# Side-chain choices in a minibinder against a Rhodococcus helix-turn-helix regulator

This site on a Rhodococcus helix-turn-helix transcriptional regulator posed a mixed chemical problem. Tyrosines and a methionine offered surface to bury, but they lay among charged and polar groups, which are costly to strip of water unless they receive new partners.

Target sequence: MAADNIRMTPAVQAVLTLLLRHPEKEIYGYRVMDALGYSSGKTYRILARLTGANWLVRHDPGVDSVSGKPRVTYSIAPAARTTIKAALADARERERRGSRFRAHGPRLPPSIE

Starting binder, 63 residues: PLSPRRLREAREARRQVEEAVRRGRLSPKERRMAEKSAEDLMRPDASEEDFQAHLQFIDELAQ

In silico complex, binder last:
Amino acid sequence: MAADNIRMTPAVQAVLTLLLRHPEKEIYGYRVMDALGYSSGKTYRILARLTGANWLVRHDPGVDSVSGKPRVTYSIAPAARTTIKAALADARERERRGSRFRAHGPRLPPSIE
Amino acid sequence: PLSPRRLREAREARRQVEEAVRRGRLSPKERRMAEKSAEDLMRPDASEEDFQAHLQFIDELAQ
């Protein structure tokens, strides 16, 4: 499934780390953008990829939002929480070992496992 | 120069931002972010993924 093969770039890690501070909280996408200082293109590309992988839930206003917020929000999908934490831990471990070197193998397919 | 499709879509996104501003729906910060994203839609070197991401942001913000 595509949901199991998210490329854990530093930007993806930052978004997920931010959202995991309050994993049940519905947050506007622009708040993620503002908090990280990313462009809207970069932020919303990441949000779209994570939502497509079922790592995030996109909440449409007035449909399934309990917050009553007037705009689309995002939250960590409860079913993905453990997977996300494991992916972050793995990415951080790779970065620690390869702080001066890239920590990927000679030829690693980016999206199929 | 932008393709006709991108120009049309960028113009529609700008109209959405202008409508949201007129209705008082955007804080000053939100307005600045939307205007910056509208500028980014006009960049001919934006990838299609980035272009669509800017549109999505504007659509969500201007609702």

All structures and effects on binding described here came from computation, not experiment. Each step compared a variant with the reference, meaning the best design up to that point.

## 1. A53G/H54N

Modelling suggested that A53G/H54N greatly enhanced recognition of the target. In binder helix 3, Ala53 had rested against target Gly41, Tyr44 and Arg45, which glycine only grazed. Binder Asn54 kept histidine's hydrogen bond to target Ser40 and traded packing on Gly41 for a bond to its backbone. Removing a methyl may have let the helix settle closer, though neither change was tested alone. Both were carried forward.

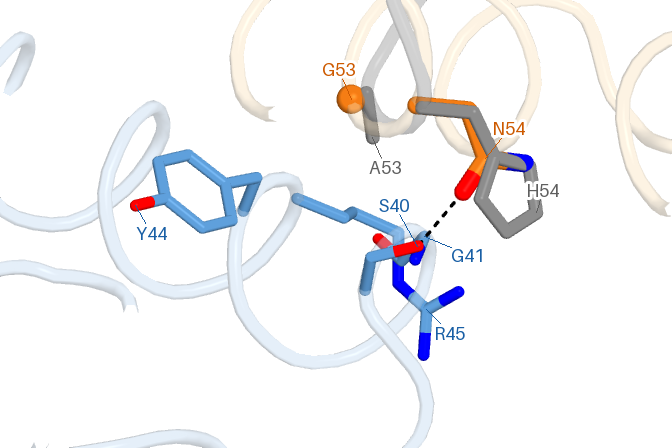
A53G/H54N beside target Ser40, Gly41, Tyr44 and Arg45, with old side chains gray, new ones orange and target residues blue. These views use one predicted model apiece and draw its polar contacts as dashes; the description keeps to bonds found in a majority of the models.

## 2. D50A/Q56E

The predicted effect of D50A/Q56E was much weaker binding. Binder Asp50 had formed a salt bridge with target Arg45, while binder Gln56 lay against target Tyr44 and hydrogen-bonded to Tyr74. Alanine cannot form that bridge, and glutamate lacks glutamine's donor group, but without a reliable pose the cause stayed uncertain.

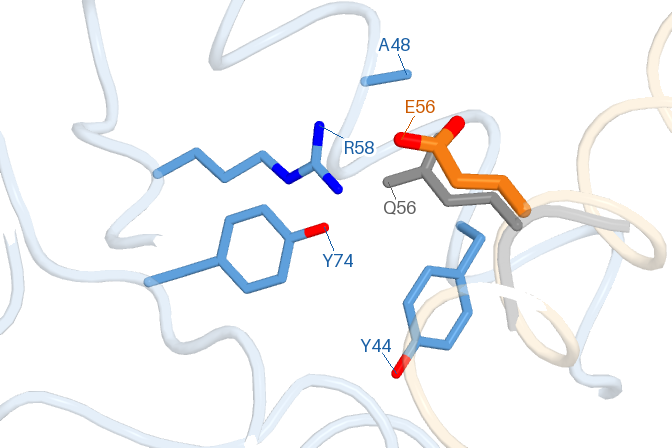
Q56E with target Tyr44, Ala48, Arg58 and Tyr74.

## 3. G53M/E60V

Relative to the reference, G53M/E60V was predicted to be very detrimental to binding. Binder Glu60 had hydrogen-bonded to target Tyr44 and Tyr74, packed against both and Val72, and paired with Arg58. Valine offered none of that polar chemistry, and methionine may have crowded the space at binder position 53. The variant could not be placed with confidence.

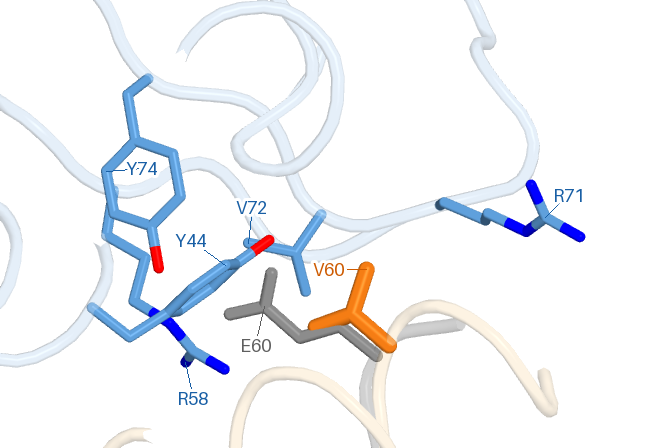
E60V, overlaid on the earlier pose, with target Tyr44, Arg58, Arg71, Val72 and Tyr74.

## 4. F57T/E60Q

Introducing F57T/E60Q sharply decreased predicted affinity. The ring of binder Phe57 had nestled among target Tyr30, Met33, Ser40 and Tyr44. Threonine was probably too small to fill that space, and binder Gln60 had no charge to offer target Arg58. No dependable complex emerged.

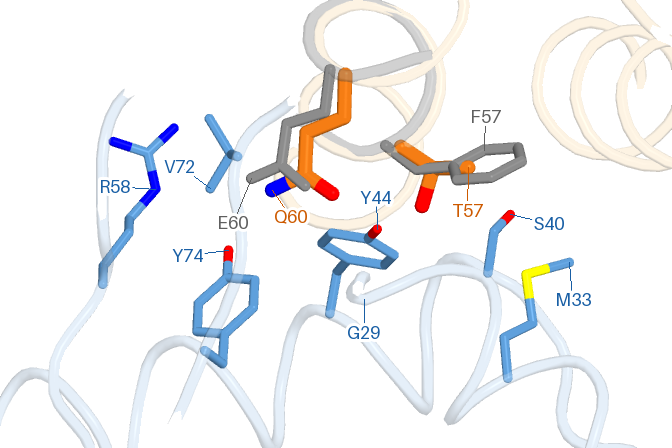
F57T/E60Q, overlaid on the earlier pose, with target Gly29, Met33, Ser40, Tyr44, Arg58, Val72 and Tyr74.

## 5. S37Y/N54D

With S37Y/N54D, the modelled binder appeared to bind far less tightly. In its helix 2, Tyr37 gave up serine's hydrogen bond to target Ser40 and leaned on target Met33, which lost contact with the binder's own Met33. Binder Asp54 still bonded to target Ser40, but no longer to the Gly41 backbone. Nearby binder acids also switched partners, perhaps because of the added charge: Glu49 left target Arg49 and took over Arg45 from Asp50.

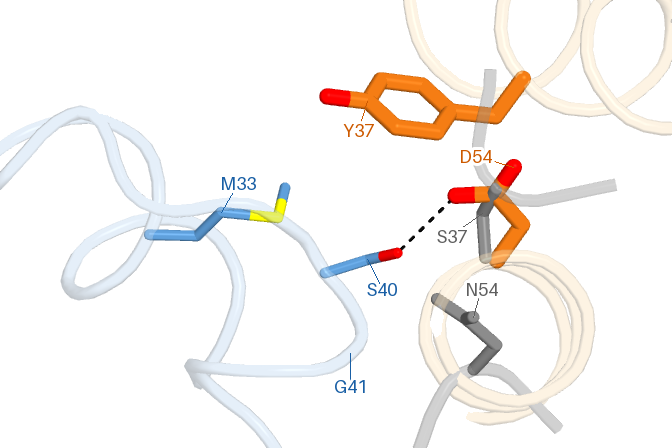
S37Y/N54D near target Met33, Ser40 and Gly41.

## 6. M33F/N54K

The computed effect of M33F/N54K on binding was strongly negative. In binder helix 2, Met33 had covered target Tyr30 and Met33, whereas phenylalanine met target Met33 and Asp34. Binder Lys54 lost the hydrogen bonds to target Ser40 and Gly41, plausibly because it was too long for such close partners.

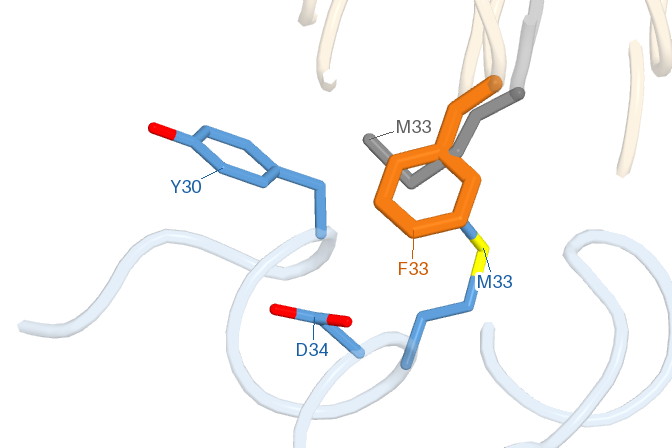
M33F beside target Tyr30, Met33 and Asp34.

## 7. N54H/L61I

Modelling suggested that N54H/L61I enhanced recognition of the target. Binder His54 kept asparagine's hydrogen bonds to target Ser40 and the Gly41 backbone, and added packing on Gly41. Binder Ile61, near the end of helix 3, retained leucine's contact with target Tyr30 and backbone bond to Arg71. Binder Glu30 also gained packing on target Tyr30. A snugger fit from either change could explain the gain, and this variant became the reference.

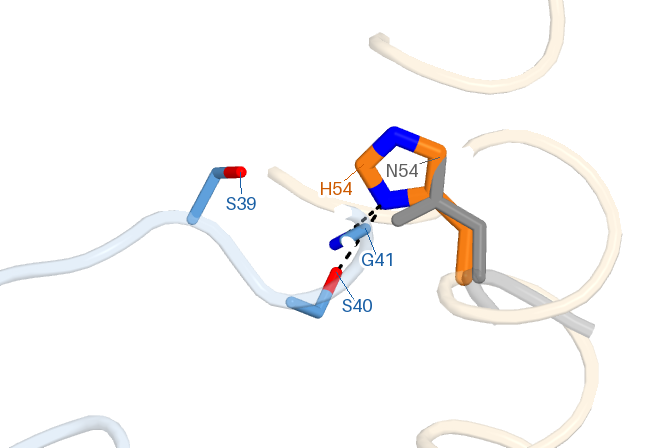
N54H with target Ser39, Ser40 and Gly41.

## 8. H54Q/I61L

The expected result of H54Q/I61L was much weaker binding. Binder Gln54 only brushed target Ser40 and Gly41, suggesting that a polar group needed the proper geometry to bond there. Binder Leu61 kept isoleucine's contacts and added packing on target Arg71, while binder Glu30 stopped packing against target Tyr30.

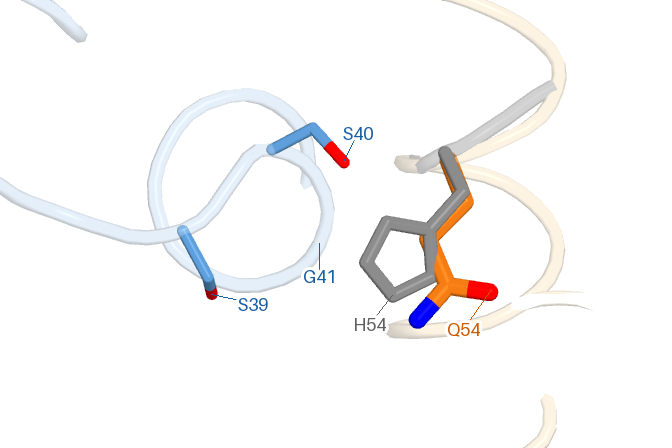
H54Q with target Ser39, Ser40 and Gly41.

## 9. M33F/H54R

Compared with the reference, M33F/H54R was expected to be detrimental to binding. Binder Phe33 again exchanged target Tyr30 for Asp34, and binder Arg54 made no hydrogen bonds to target Ser40 or Gly41. As in step 6, the phenylalanine came with a long basic residue at 54, so the ring's own effect remained unknown.

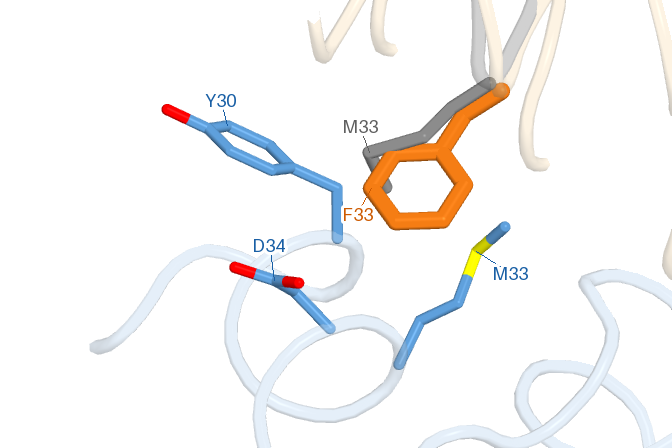
M33F near target Tyr30, Met33 and Asp34.

## 10. D50E/F57Y

Introducing D50E/F57Y greatly lowered predicted affinity. Binder Glu50 still touched target Gly41 but lost the bridge to Arg45. Binder Tyr57 kept all of phenylalanine's neighbours, yet target Arg71 lost its links to binder Glu30 and Ile61. Accommodating the extra hydroxyl may have strained the surrounding interface.

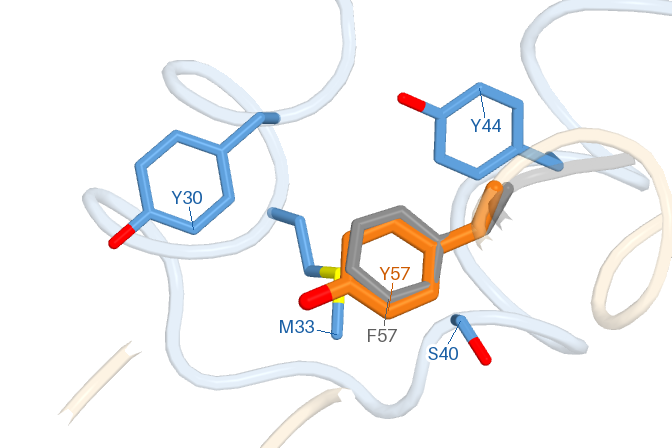
F57Y among target Tyr30, Met33, Ser40 and Tyr44.

## 11. D50I/F57Y

With D50I/F57Y, the binder was predicted to bind far less tightly. Its Ile50 lay against target Gly41 and Arg45 without balancing the charge. Its Tyr57 again kept the ring contacts, but the pose shifted, breaking the links from binder Arg25 and Glu30 to target Arg71. The repeated disturbance cast suspicion on tyrosine, although Asp50 had been replaced both times.

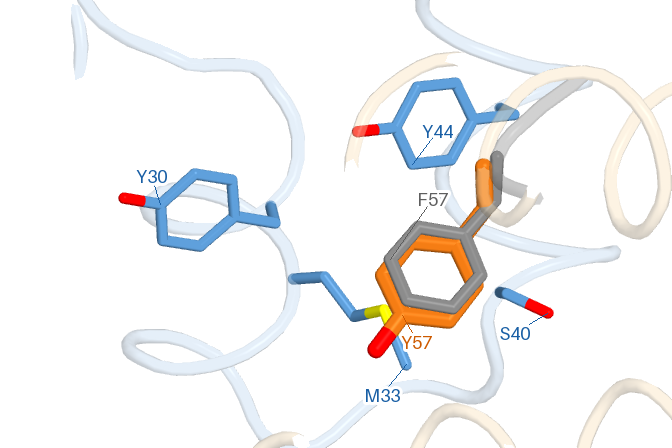
F57Y beside target Tyr30, Met33, Ser40 and Tyr44.

## 12. S37T/E60D

The modelled effect of S37T/E60D on binding was strongly negative. Binder Thr37 preserved the hydrogen bond to target Ser40. Binder Asp60 still reached target Tyr44 and Val72, but neither Arg58 nor Tyr74. Aspartate is one methylene shorter than glutamate, so reach probably mattered here as well as charge.

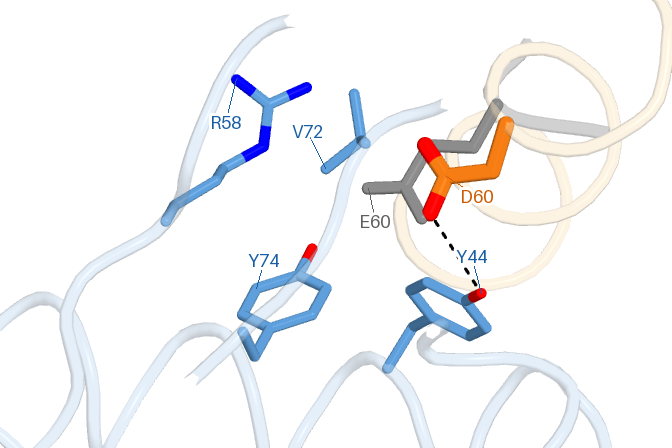
E60D with target Tyr44, Arg58, Val72 and Tyr74.

## 13. F57W/E60N

Modelling suggested that F57W/E60N severely hindered recognition of the target. There was no trustworthy pose to inspect. Tryptophan may have been too bulky for the place Phe57 of the binder had occupied, while asparagine lacked the length and charge that had tied binder Glu60 to target Arg58.

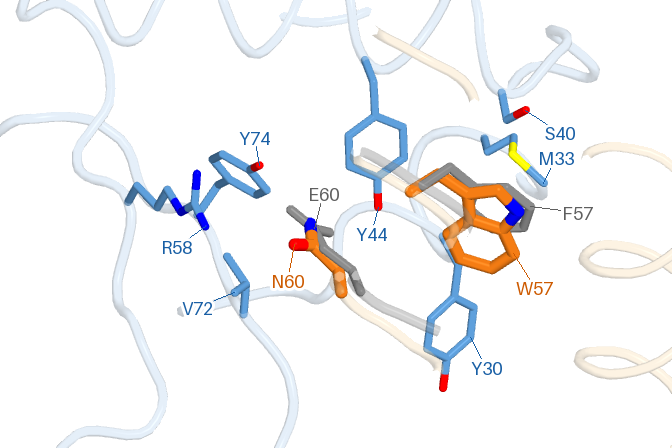
F57W/E60N with target Tyr30, Met33, Ser40, Tyr44, Arg58, Val72 and Tyr74.

## 14. E49Y/G53M

The computed effect of E49Y/G53M was far weaker binding. Binder Glu49 had rested on target Arg45 and formed a salt bridge with Arg49, which tyrosine could not replace. As in step 3, a variant carrying Met53 found no convincing pose. That was consistent with little room opposite target Gly41, though neither step tested methionine alone.

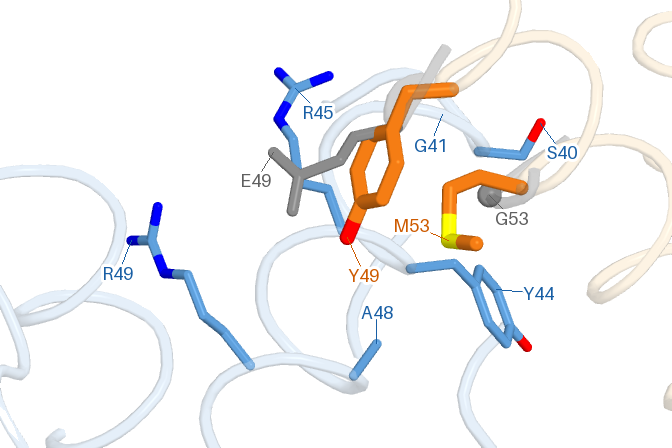
E49Y/G53M with target Ser40, Gly41, Tyr44, Arg45, Ala48 and Arg49.

## 15. E30R/E60R

Relative to the reference, E30R/E60R was predicted to be very harmful to binding. The binder's two glutamates had paired with target Arg71 and Arg58, so reversing their charges presumably brought repulsion. The binder adopted a different pose, with its Arg30 bridging to target Asp34 and its Arg60 lying on target Tyr30.

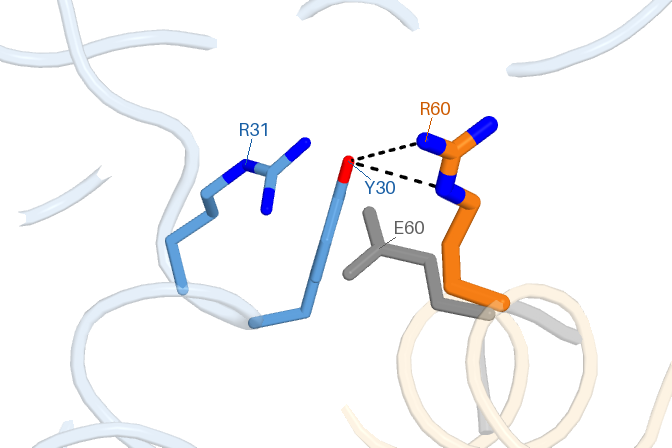
E60R near target Tyr30 and Arg31, with the old binder overlaid on the new pose.

## 16. D50H/F57M

Introducing D50H/F57M steeply reduced expected affinity. Histidine removed the binder's acid opposite target Arg45, and flexible methionine replaced the flat ring that had met target Tyr30 and Tyr44. Either loss could have mattered, and the predicted complex was too uncertain to distinguish them.

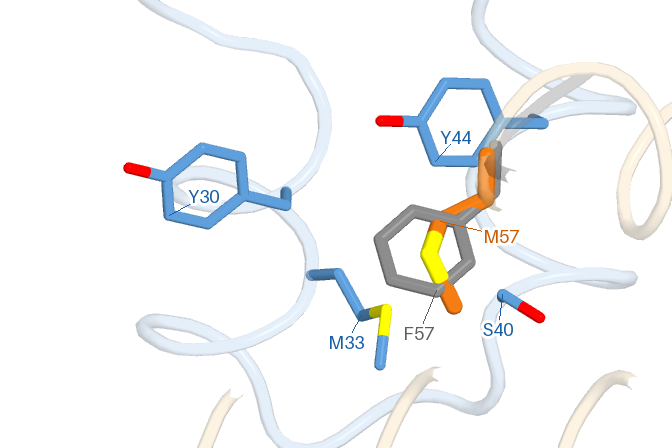
F57M among target Tyr30, Met33, Ser40 and Tyr44.

## 17. S37H/I61L

With S37H/I61L, the modelled binder appeared to hold the target much less tightly. Its His37 lost the hydrogen bond to target Ser40, while its Leu61 still contacted target Tyr30 and Arg71. Along binder helix 2, Lys29 lost its salt bridge, and Glu30 and Met33 lost packing. The larger residue at 37 may have pushed that helix away, and new contacts from binder Glu49 and Gln63 evidently did not compensate.

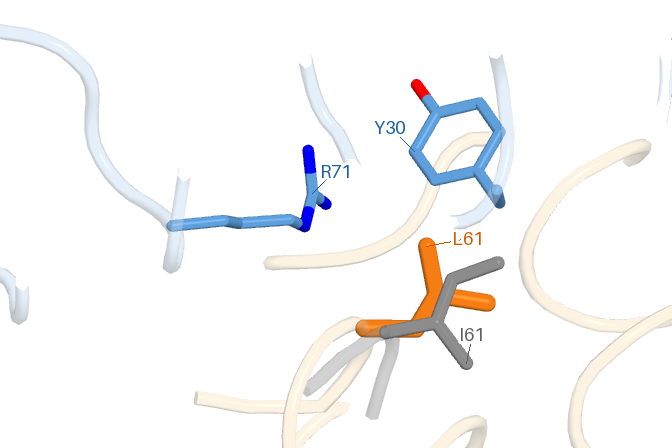
I61L beside target Tyr30 and Arg71.

## 18. E49D/D50E

The predicted effect of E49D/D50E on binding was negative. Binder Asp49 still touched target Arg45 but no longer bridged to Arg49, whereas binder Glu50 this time kept the bridge to target Arg45. With net charge unchanged, the shorter reach at 49 was a plausible cause.

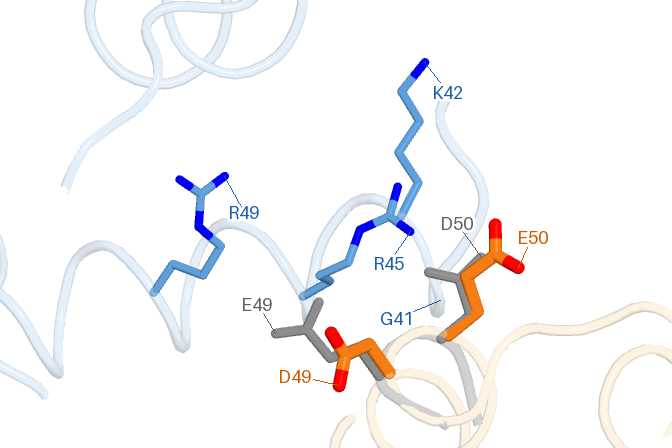
E49D/D50E with target Gly41, Lys42, Arg45 and Arg49.

## 19. K29I/E30I

Modelling suggested that K29I/E30I left recognition of the target about the same. Binder Ile29 lost lysine's salt bridge to target Asp34. Binder Ile30 still packed against target Tyr30, but gave up the hydrogen bond to it and the bridge to Arg71. Those polar contacts may have earned little more than they cost in lost hydration. The reference was retained.

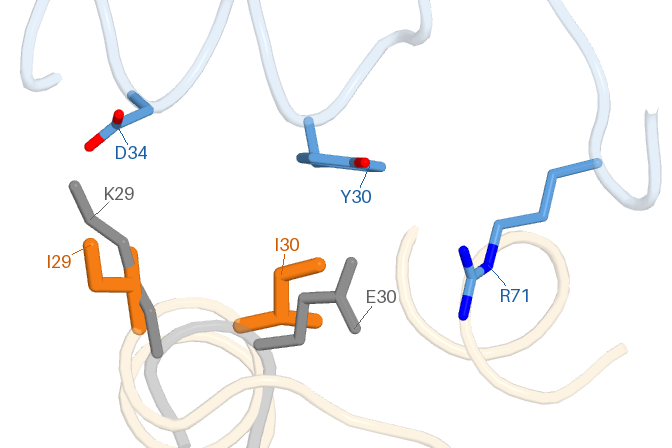
K29I/E30I near target Tyr30, Asp34 and Arg71.

## What the target asks of a binder

The best design was the step 7 variant. It differed from the start by A53G/L61I, had a confidently modelled interface and was predicted to bind far better.

Final sequence: PLSPRRLREAREARRQVEEAVRRGRLSPKERRMAEKSAEDLMRPDASEEDFQGHLQFIDEIAQ

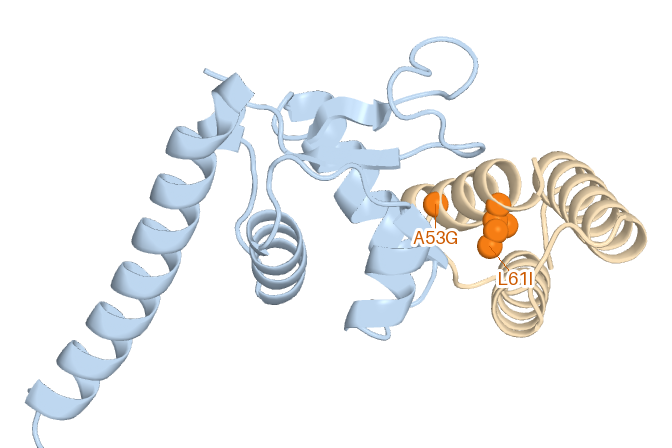
The final complex, with the target pale blue, the binder pale orange and the A53G/L61I changes as orange spheres.

Because changes came in pairs, preferences at single positions remained inferences. The predictions favored an interface carried by binder helix 3, with Phe57 against target Tyr30, Met33 and Tyr44, and a full-length Glu60 reaching target Tyr44, Tyr74 and Arg58. Opposite target Ser40 and Gly41, they favored a minimal Gly53 and a His54 that both packed and hydrogen-bonded. Binder Glu49 and Asp50 supplied acids for target Arg49 and Arg45, and binder Ile61 supplied hydrophobic contact with target Tyr30.

On binder helix 2, the predictions favored keeping small, polar Ser37 and flexible Met33, while positions 29 and 30 tolerated a pair of isoleucines. They argued against bulk at 37 or 53, long or charged residues at 54, replacing the phenyl ring at 57, and shortening, neutralizing or reversing the helix 3 acids that faced the target's arginines.